# Editing a nanobody against a Lecanorineae protein

The target is an NADH:ubiquinone oxidoreductase intermediate-associated protein 30 domain-containing protein from Lecanorineae.

Target sequence: MNTTLQPYVLFGSTKPWLPPPWTTTDDRVRGGASQSYLSALPDNCANFHGHLDTSTLGGAGFASQFSPPEAAGTDKDGGDEERSWDLSAYDGIEVEVVGGKGDGKIYTLILKDEEAAGKRGDGREKAGINWEVDFKVGGEEGEGGGDVTRFFAPWKGFKATFRGKEKEDAGELKKGQVRRIGLMMRSYFGKQEGDFGVVLRAICARKTNAGEEGGAEERNAMDAVGRSQGSGPENTDTADHRPGKERGIGWIDWFSGLCTFRG

Starting nanobody, numbered sequentially along the chain: EVQLVESGGGVVQPGGSLRLSCAASGFTFSPRDMYWYRQAAGIERELIASISSSGSARYVDSVKGRFTISRDNSENTMYLQMNSLRAEDTGLYYCATDVRESGTYTSVWGQGTLVTVSS

The predicted pose of the binder on its target:
Amino acid sequence: MNTTLQPYVLFGSTKPWLPPPWTTTDDRVRGGASQSYLSALPDNCANFHGHLDTSTLGGAGFASQFSPPEAAGTDKDGGDEERSWDLSAYDGIEVEVVGGKGDGKIYTLILKDEEAAGKRGDGREKAGINWEVDFKVGGEEGEGGGDVTRFFAPWKGFKATFRGKEKEDAGELKKGQVRRIGLMMRSYFGKQEGDFGVVLRAICARKTNAGEEGGAEERNAMDAVGRSQGSGPENTDTADHRPGKERGIGWIDWFSGLCTFRG
Amino acid sequence: EVQLVESGGGVVQPGGSLRLSCAASGFTFSPRDMYWYRQAAGIERELIASISSSGSARYVDSVKGRFTISRDNSENTMYLQMNSLRAEDTGLYYCATDVRESGTYTSVWGQGTLVTVSS
């Protein structure tokens, strides 16, 4: 039994994506026309895909999928508390994307660390805090791709938002009670639109190697996920860390104004 | 000590059935999600089914409709009923769960039970 520093898989690979279906939250709740889906694929991969419409809401748009509450952690004693993952022993979240065939778009990874706040008078869920980080997919599409690209987001890289706006007074992400994971495509006020899709192999929690401090290093943590040959077979205690390479794509580099680490 | 022990494997002809068991000890069984995996020769282990603490089952497409996962919390045992077996179902079948140990989640696996489907 290998119990050393392997990533803990939350979805994909060795854990199911579905069922139950993920919860859809698209801008249609505000009268928009965007739609998203999370669809199962062979080899326990999933496709987050859909259409981002910016014409109906004047350049604004978003489409998102959130994991079902039942997927988190284990049931709690007492039966009434929402399930959660205690990820406090890990250093961040890694997203594994299949292939170099992405669409060149920027996707947002979301964590929710608060219990659901209930429903509004109109039946919609009340707004809560989202902990967000962006990652860019597919800027270096190659012929014959099929490789897995890994994007690592350290906890410091997640920024709190409420109702789509930064919430600077939110404190810190409660990594000991992560309840839901979300994926979102958004317009950035017209900077992106149209059909989108990203094939995910897995979402994992993992620890960093010593060389992956949460600082604002040249290769931000998300684009630095790769296999380091020097830490390969001889050092099996290390997650498959690979410093950033030719992909040069990472949510922290692109999102640097909002994701600068304070280390 | 935390332990999972699979049983019920054997040799069966295509179209036949087997029922696997996974006996758990050394940890609190009832709140745990439980998983069945299989491993064919030369291939990575693959998830085939899972069951939540409350009994909600999930299956991969290749076994859906043929396999049924269930659990008996009073006996600390999980089951996999395999019907309409095919040659491609041949492999070593593992049960697994995750436990929290030293601040991290650690997977606990049984040693596996062999299922051979041959004509």
């Amino acid at each position: 039994m290998n119990t050393t520093l392997q990533p803990y898989v939350l979805f994909g690979s060795t854990k199911p994506w579905l069922p139950p279906p993920w919860t859809t939250t698209d801008d249609r709740v505000r009268g928009g026309a965007s739609q998203s889906y999370l669809s199962a694929l062979p080899d326990n991969c999933a496709n987050f895909h859909g259409h981002l419409d910016t014409s109906t809401l004047g350049g604004a748009g978003f489409a998102s999928q959130f994991s079902p509450p039942e997927a988190a952690g284990t049931d709690k004693d007492g039966g009434d508390e929402e399930r959660s993952w205690d990820l406090s022993a890990y250093d961040g979240i890694e997203v594994e994307v299949v292939g170099g065939k992405g669409d060149g778009k920027i996707y947002t990874l979301i964590l929710k660390d608060e219990e659901a706040a209930g429903k509004r008078g109109d039946g919609r869920e009340k707004a809560g805090i989202n902990w967000e980080v962006d990652f860019k997919v597919g800027g270096e599409e190659g012929e014959g791709g099929g490789d897995v690209t890994r994007f690592f987001a350290p906890w410091k890289g997640f920024k709190a938002t409420f109702r789509g706006k930064e919430k600077e007074d939110a404190g810190e992400l409660k990594k000991g009670q992560v309840r839901r994971i979300g994926l979102m495509m958004r317009s950035y006020f017209g900077k992106q639109e149209g059909d989108f899709g990203v094939v995910l192999r897995a979402i994992c929690a993992r620890k960093t190697n010593a060389g992956e401090e949460g600082g604002a290093e040249e290769r931000n943590a998300m684009d630095a996920v790769g296999r380091s040959q020097g830490s390969g077979p001889e050092n099996t205690d290390t997650a498959d860390h690979r410093p950033g390479k030719e992909r040069g794509i990472g949510w922290i580099d692109w999102f640097s104004g909002l994701c600068t680490f304070r280390g | 000590e935390v332990q999972l022990v699979e049983s019920g494997g054997g040799v069966v002809q295509p179209g036949g059935s087997l029922r696997l068991s996974c006996a758990a000890s050394g940890f609190t069984f009832s709140p745990r999600d439980m998983y069945w995996y299989r491993q064919a020769a030369g291939i990575e282990r693959e998830l085939i089914a899972s069951i939540s603490s409350s009994g909600s089952a999930r299956y991969v497409d290749s076994v859906k409709g043929r396999f049924t996962i269930s659990r008996d919390n009073s006996e600390n045992t999980m089951y996999l009923q395999m019907n309409s077996l095919r040659a491609e179902d041949t492999g070593l079948y593992y049960c697994a769960t995750d436990v929290r140990e030293s601040g991290t989640y650690t997977s606990v696996w049984g040693q596996g039970t062999l299922v051979t489907v041959s004509s």

All structures and outcomes here are computed predictions, with no measured affinities behind them.

## Mutant 1

Q: How does R32Y/S53E, in CDR1 and CDR2, compare with its parent, the starting nanobody?

A: It scores far below the parent. Binder R32 had grazed target T74, and binder S53 had hydrogen-bonded to target D75. The mutant cannot be placed reliably. Glutamate beside that aspartate may be repelled, but either edit could be responsible.

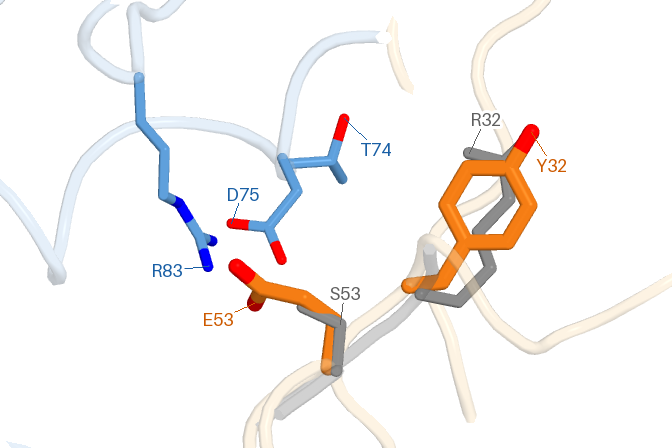
R32Y/S53E is overlaid on the parent's pose, with old side chains gray, new ones orange and target T74, D75 and R83 blue. Each close-up shows one of several predicted models, with close polar atoms joined by dashes; the text goes by what most predictions agree on, which may be fewer bonds.

## Mutant 2

Q: What does P31A/T106V, in CDR1 and CDR3, do?

A: The predicted effect is strongly positive, and this becomes the parent. Proline only brushed target T74 and D75, whereas alanine forms a backbone-to-backbone hydrogen bond with target K76. Binder D33, D98 and Y105 gain contacts with target T74. Removing proline frees a backbone NH and may let CDR1 settle closer. Binder position 106 has no lasting contact before or after, though it could contribute indirectly.

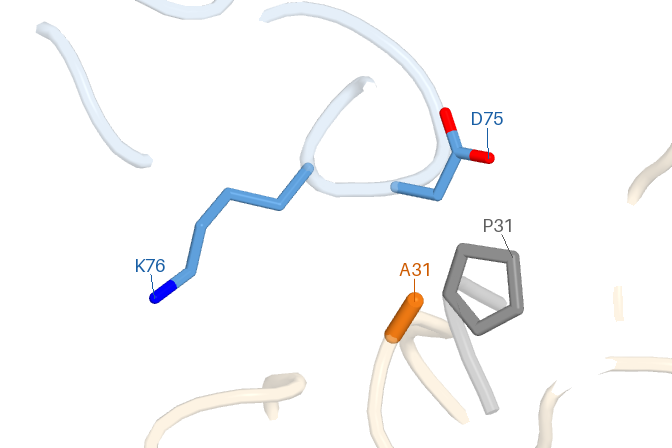
P31A is shown with target D75 and K76.

## Mutant 3

Q: How does D33Y/T104Y, in CDR1 and CDR3, fare?

A: A weaker binder is expected. Binder D33's salt bridge to target R83 and backbone bond to T74 disappear; in a shifted pose, its replacement meets target P19, E70 and A71. Binder Y104 keeps threonine's contact with target Y90 and adds A89 and K207. The lost charge pair may outweigh the added packing.

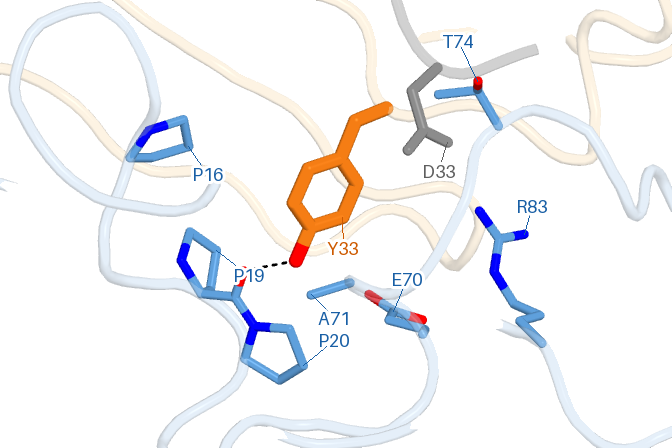
D33Y is shown with target P19, E70, A71, T74 and R83.

## Mutant 4

Q: What follows from R58S/Y105R, in CDR2 and CDR3?

A: The mutant scores far below the parent. Binder R58 lay against target P16, L18 and P19, bonding to the P19 backbone; serine keeps none of this. Binder Y105 nestled among target Y8, T74, W85 and Y90, whereas arginine only skims target E70 and A71 as the nanobody moves. Either loss could be costly.

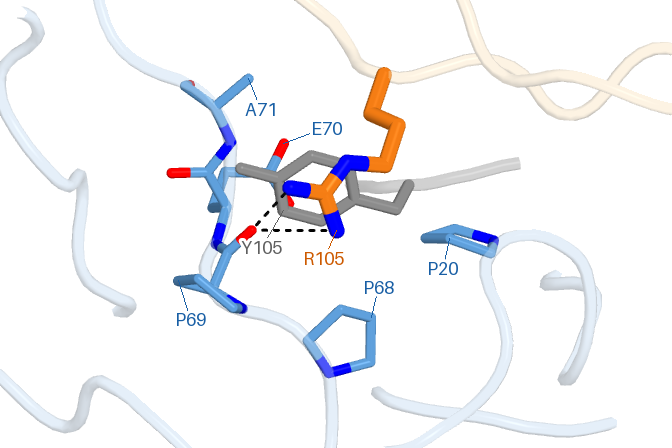
Y105R appears near target E70 and A71, with the parent overlaid on the new pose.

## Mutant 5

Q: How does R32Y/R100N, in CDR1 and CDR3, compare?

A: The predicted effect is strongly negative. In this parent, binder R32 and R100 form salt bridges with target D75 and D86, respectively. Tyrosine rests on target T74 instead, and asparagine hardly reaches target D86. These acidic sites appear to prefer positive partners, although the losses cannot be weighed separately.

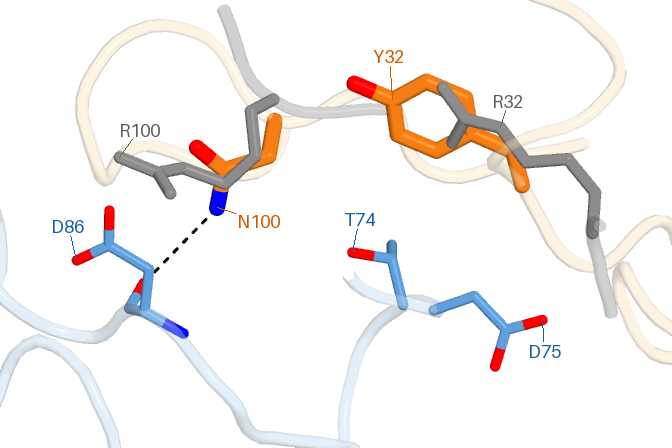
R32Y/R100N is shown with target T74, D75 and D86.

## Mutant 6

Q: What happens with Y35K/G103Y, in CDR1 and CDR3?

A: It is expected to be a much weaker binder. Binder Y35 had leaned on target K15, while binder G103 lightly touched target D86 and A89. No dependable pose emerges. Lysine may repel target K15, or the new ring may crowd CDR3.

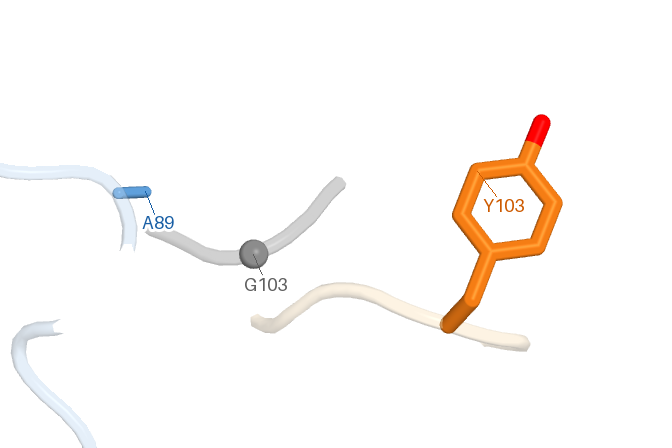
G103Y is overlaid on the parent's pose beside target A89.

## Mutant 7

Q: Where does S53I/T104R, in CDR2 and CDR3, rank?

A: It scores below the parent. Binder position 53 stays at the fringe of target K76 and R83. Binder R104 trades threonine's contact with target Y90 for L5 and A89, and binder Y105 loses target T74. Leaving the aromatic surface may explain the drop.

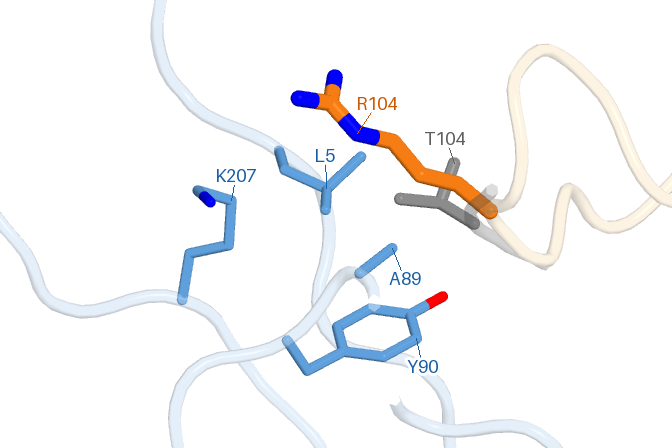
T104R is shown with target L5, A89, Y90 and K207.

## Mutant 8

Q: What does R100K/T104L, within CDR3, do?

A: A stronger binder is expected, and this becomes the parent. Lysine keeps arginine's salt bridge to target D86, with less packing. Leucine retains threonine's contact with target Y90 and extends to A89 and K207. A larger nonpolar side chain plausibly covers this patch better, but neither edit is tested alone.

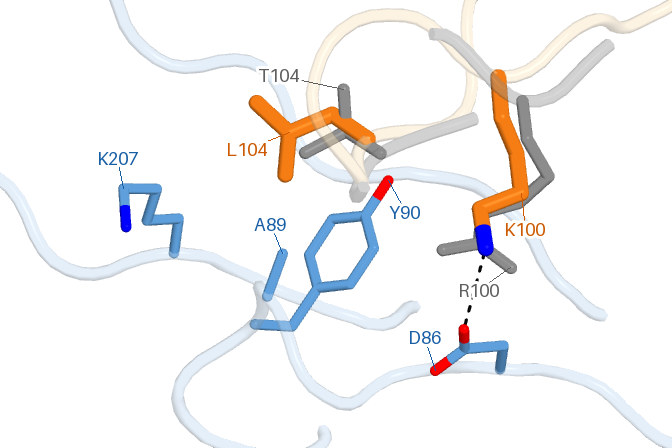
R100K/T104L is shown with target D86, A89, Y90 and K207.

## Mutant 9

Q: How does D98N/Y105N, within CDR3, fare?

A: It scores far below the parent. Binder D98 had a salt bridge to target K15 and a hydrogen bond to target Y8. Binder Y105 sat against target Y8, T74, L87 and Y90 and bonded to the D86 backbone. Asparagine supplies neither charge nor ring, which may be why no convincing pose is found.

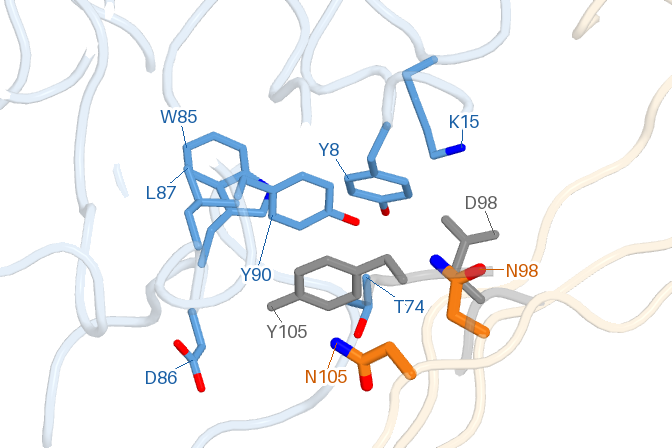
D98N/Y105N is overlaid on the parent's pose near target Y8, K15, D86 and Y90.

## Mutant 10

Q: What is the effect of D33S/Y105F, in CDR1 and CDR3?

A: The predicted effect is strongly negative, with placement uncertain. Serine cannot replace aspartate's salt bridge to target R83. Phenylalanine keeps the ring but lacks the hydroxyl that bonded to target D86's backbone. The pairing leaves that hydroxyl's own importance unresolved.

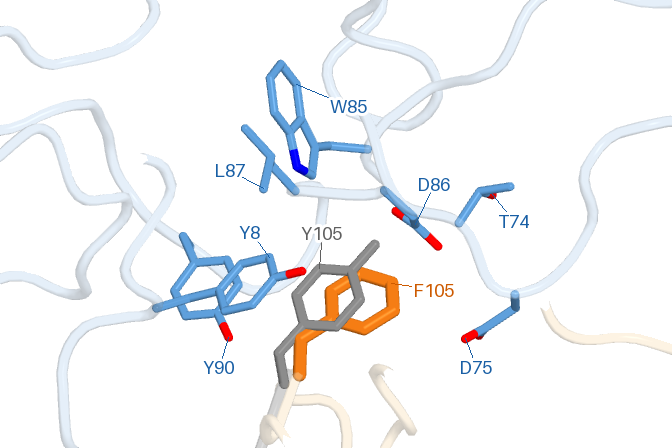
Y105F is shown with target Y8, T74, D86 and Y90.

## Mutant 11

Q: How does G103P/Y105M, within CDR3, compare?

A: A much weaker binder is expected, and its pose is unresolved. Glycine had skirted target D86, A89 and Y90, and proline may distort the loop there. Methionine is hydrophobic but lacks tyrosine's flat ring against target Y8 and Y90, as well as its hydroxyl.

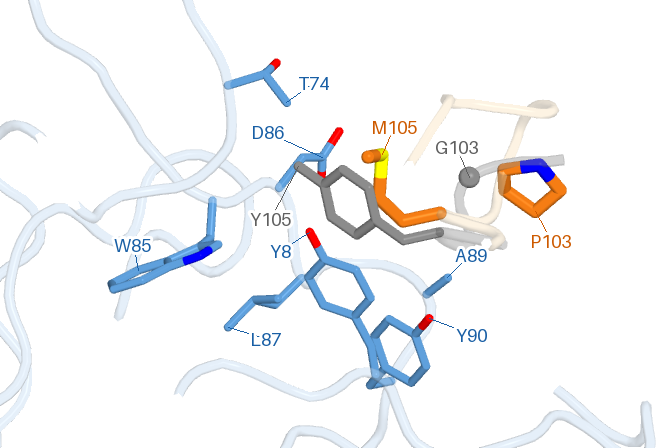
G103P/Y105M is shown with target Y8, D86, A89 and Y90.

## Mutant 12

Q: What follows from Y35R/S53N, in CDR1 and CDR2?

A: The mutant scores far below the parent. Tyrosine's packing on target K15 gives way to arginine's glancing contact with target A40, and binder position 53 loses its faint touch on target K76 and R83. The nanobody moves, breaking CDR1's backbone bonds to target T74 and K76. As with Y35K, positive charge near target K15 may be unwelcome.

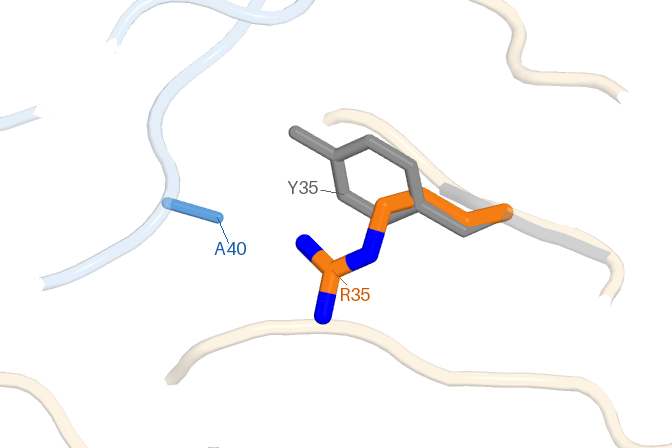
Y35R appears beside target A40, with the parent overlaid on the new pose.

## Mutant 13

Q: Where does R32Y/Y105R, in CDR1 and CDR3, rank?

A: It scores far below the parent and yields no trustworthy pose. The edits remove the charge paired with target D75 and the ring lying against target Y8 and Y90. Overall composition is unchanged, suggesting that the location of each chemistry is what counts.

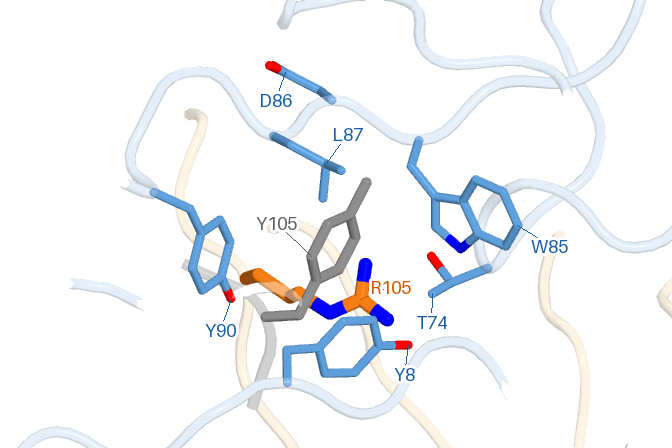
Y105R is overlaid on the parent's pose near target Y8, D86 and Y90.

## Mutant 14

Q: What happens with S50G/R58L, within CDR2?

A: The predicted effect is negative. Glycine gives up serine's light touch on target P16. Leucine still covers target P16 and P19 but cannot make arginine's hydrogen bond to the P19 backbone. CDR1's backbone bonds to target T74 and K76 also vanish. Packing alone may be insufficient at binder position 58.

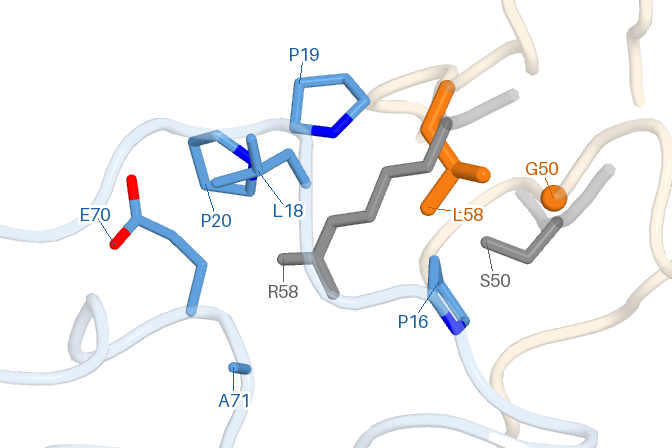
S50G/R58L is shown with target P16, L18, P19 and P20.

## Mutant 15

Q: How does Y59I/D98M, in CDR2 and CDR3, fare?

A: It is expected to be a much weaker binder, without a settled pose. Binder Y59 only grazed target L18 and P19, whereas binder D98 engaged target Y8, K15 and T74. Losing the carboxylate seems the likelier cause, consistent with the D98N mutant.

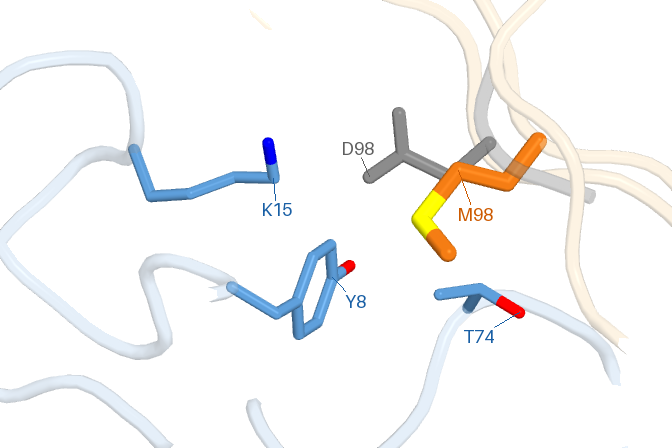
D98M is overlaid on the parent's pose near target Y8, K15 and T74.

## Mutant 16

Q: What does G103E/Y105L, within CDR3, do?

A: The predicted effect is strongly negative, and the complex cannot be modelled with confidence. Glutamate adds bulk and negative charge where glycine brushed target D86. Leucine lacks tyrosine's hydroxyl and may fit less well against target Y8 and Y90.

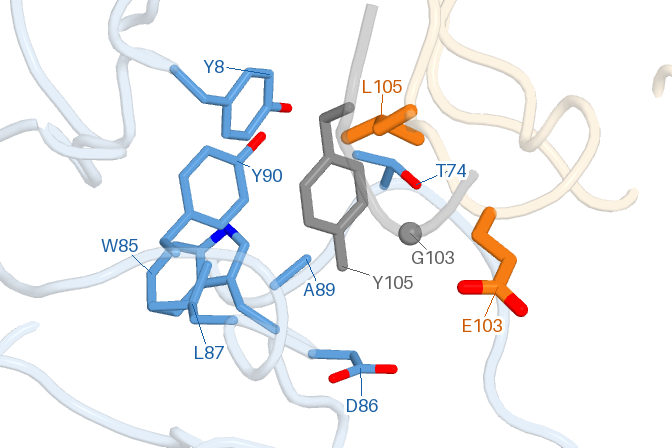
G103E/Y105L is overlaid on the parent's pose near target Y8, D86, A89 and Y90.

## Mutant 17

Q: How does A31Y/S50F, in CDR1 and CDR2, compare?

A: It scores below the parent. Tyrosine keeps alanine's backbone bond to target K76, phenylalanine presses on target P16 where serine scarcely reached, and binder R58 gains target L18. These contacts do not explain the decline.

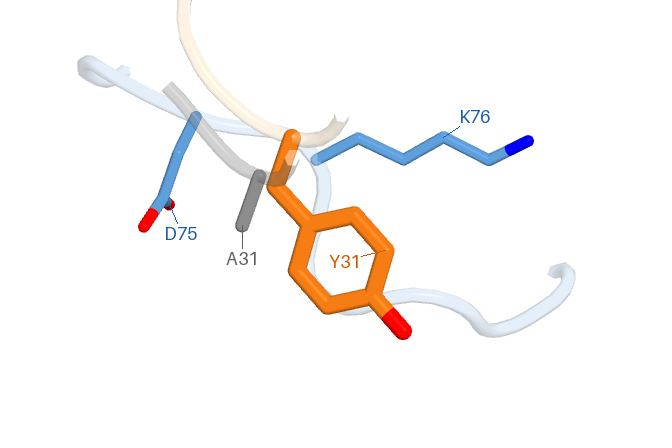
A31Y is shown with target D75 and K76.

## What the target wants

The best design is mutant 8, which carries P31A/R100K/T104L/T106V and scores far above the start. Its interface is predicted with moderate confidence.

Final sequence: EVQLVESGGGVVQPGGSLRLSCAASGFTFSARDMYWYRQAAGIERELIASISSSGSARYVDSVKGRFTISRDNSENTMYLQMNSLRAEDTGLYYCATDVKESGLYVSVWGQGTLVTVSS

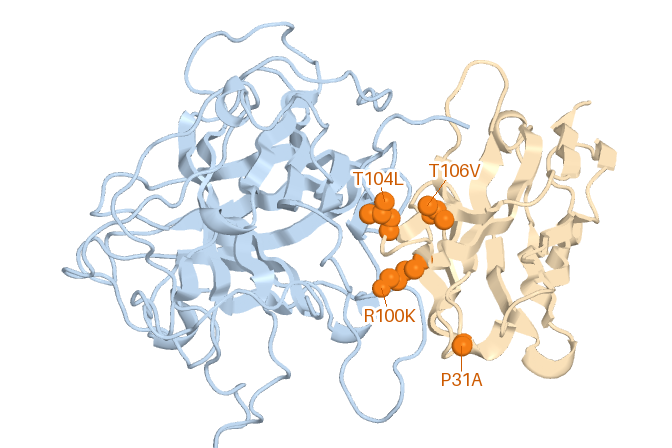
The final complex shows the target in pale blue and the binder in pale orange, with side chains that differ from the start as orange spheres.

Because edits come in pairs, preferences at single positions are inferences. In CDR3, the predictions favor tyrosine at 105 against target Y8 and Y90, aspartate at 98 for target K15 and Y8, a positive residue at 100 for target D86, and nonpolar leucine at 104 across target A89, Y90 and K207.

In CDR1, they favor alanine at 31 with its backbone bonded to target K76, arginine at 32 for target D75, aspartate at 33 for target R83, and tyrosine at 35 against target K15. Binder R58 offers both packing and hydrogen bonding along the target's proline-rich loop. Framework Y37 and L47, never varied, cover target T14 to P16.

The predictions disfavor removing the binder's salt-bridging charges, replacing its Y105 or G103, or placing positive charge at its position 35. Added bulk is no guarantee of improvement, even when it adds packing.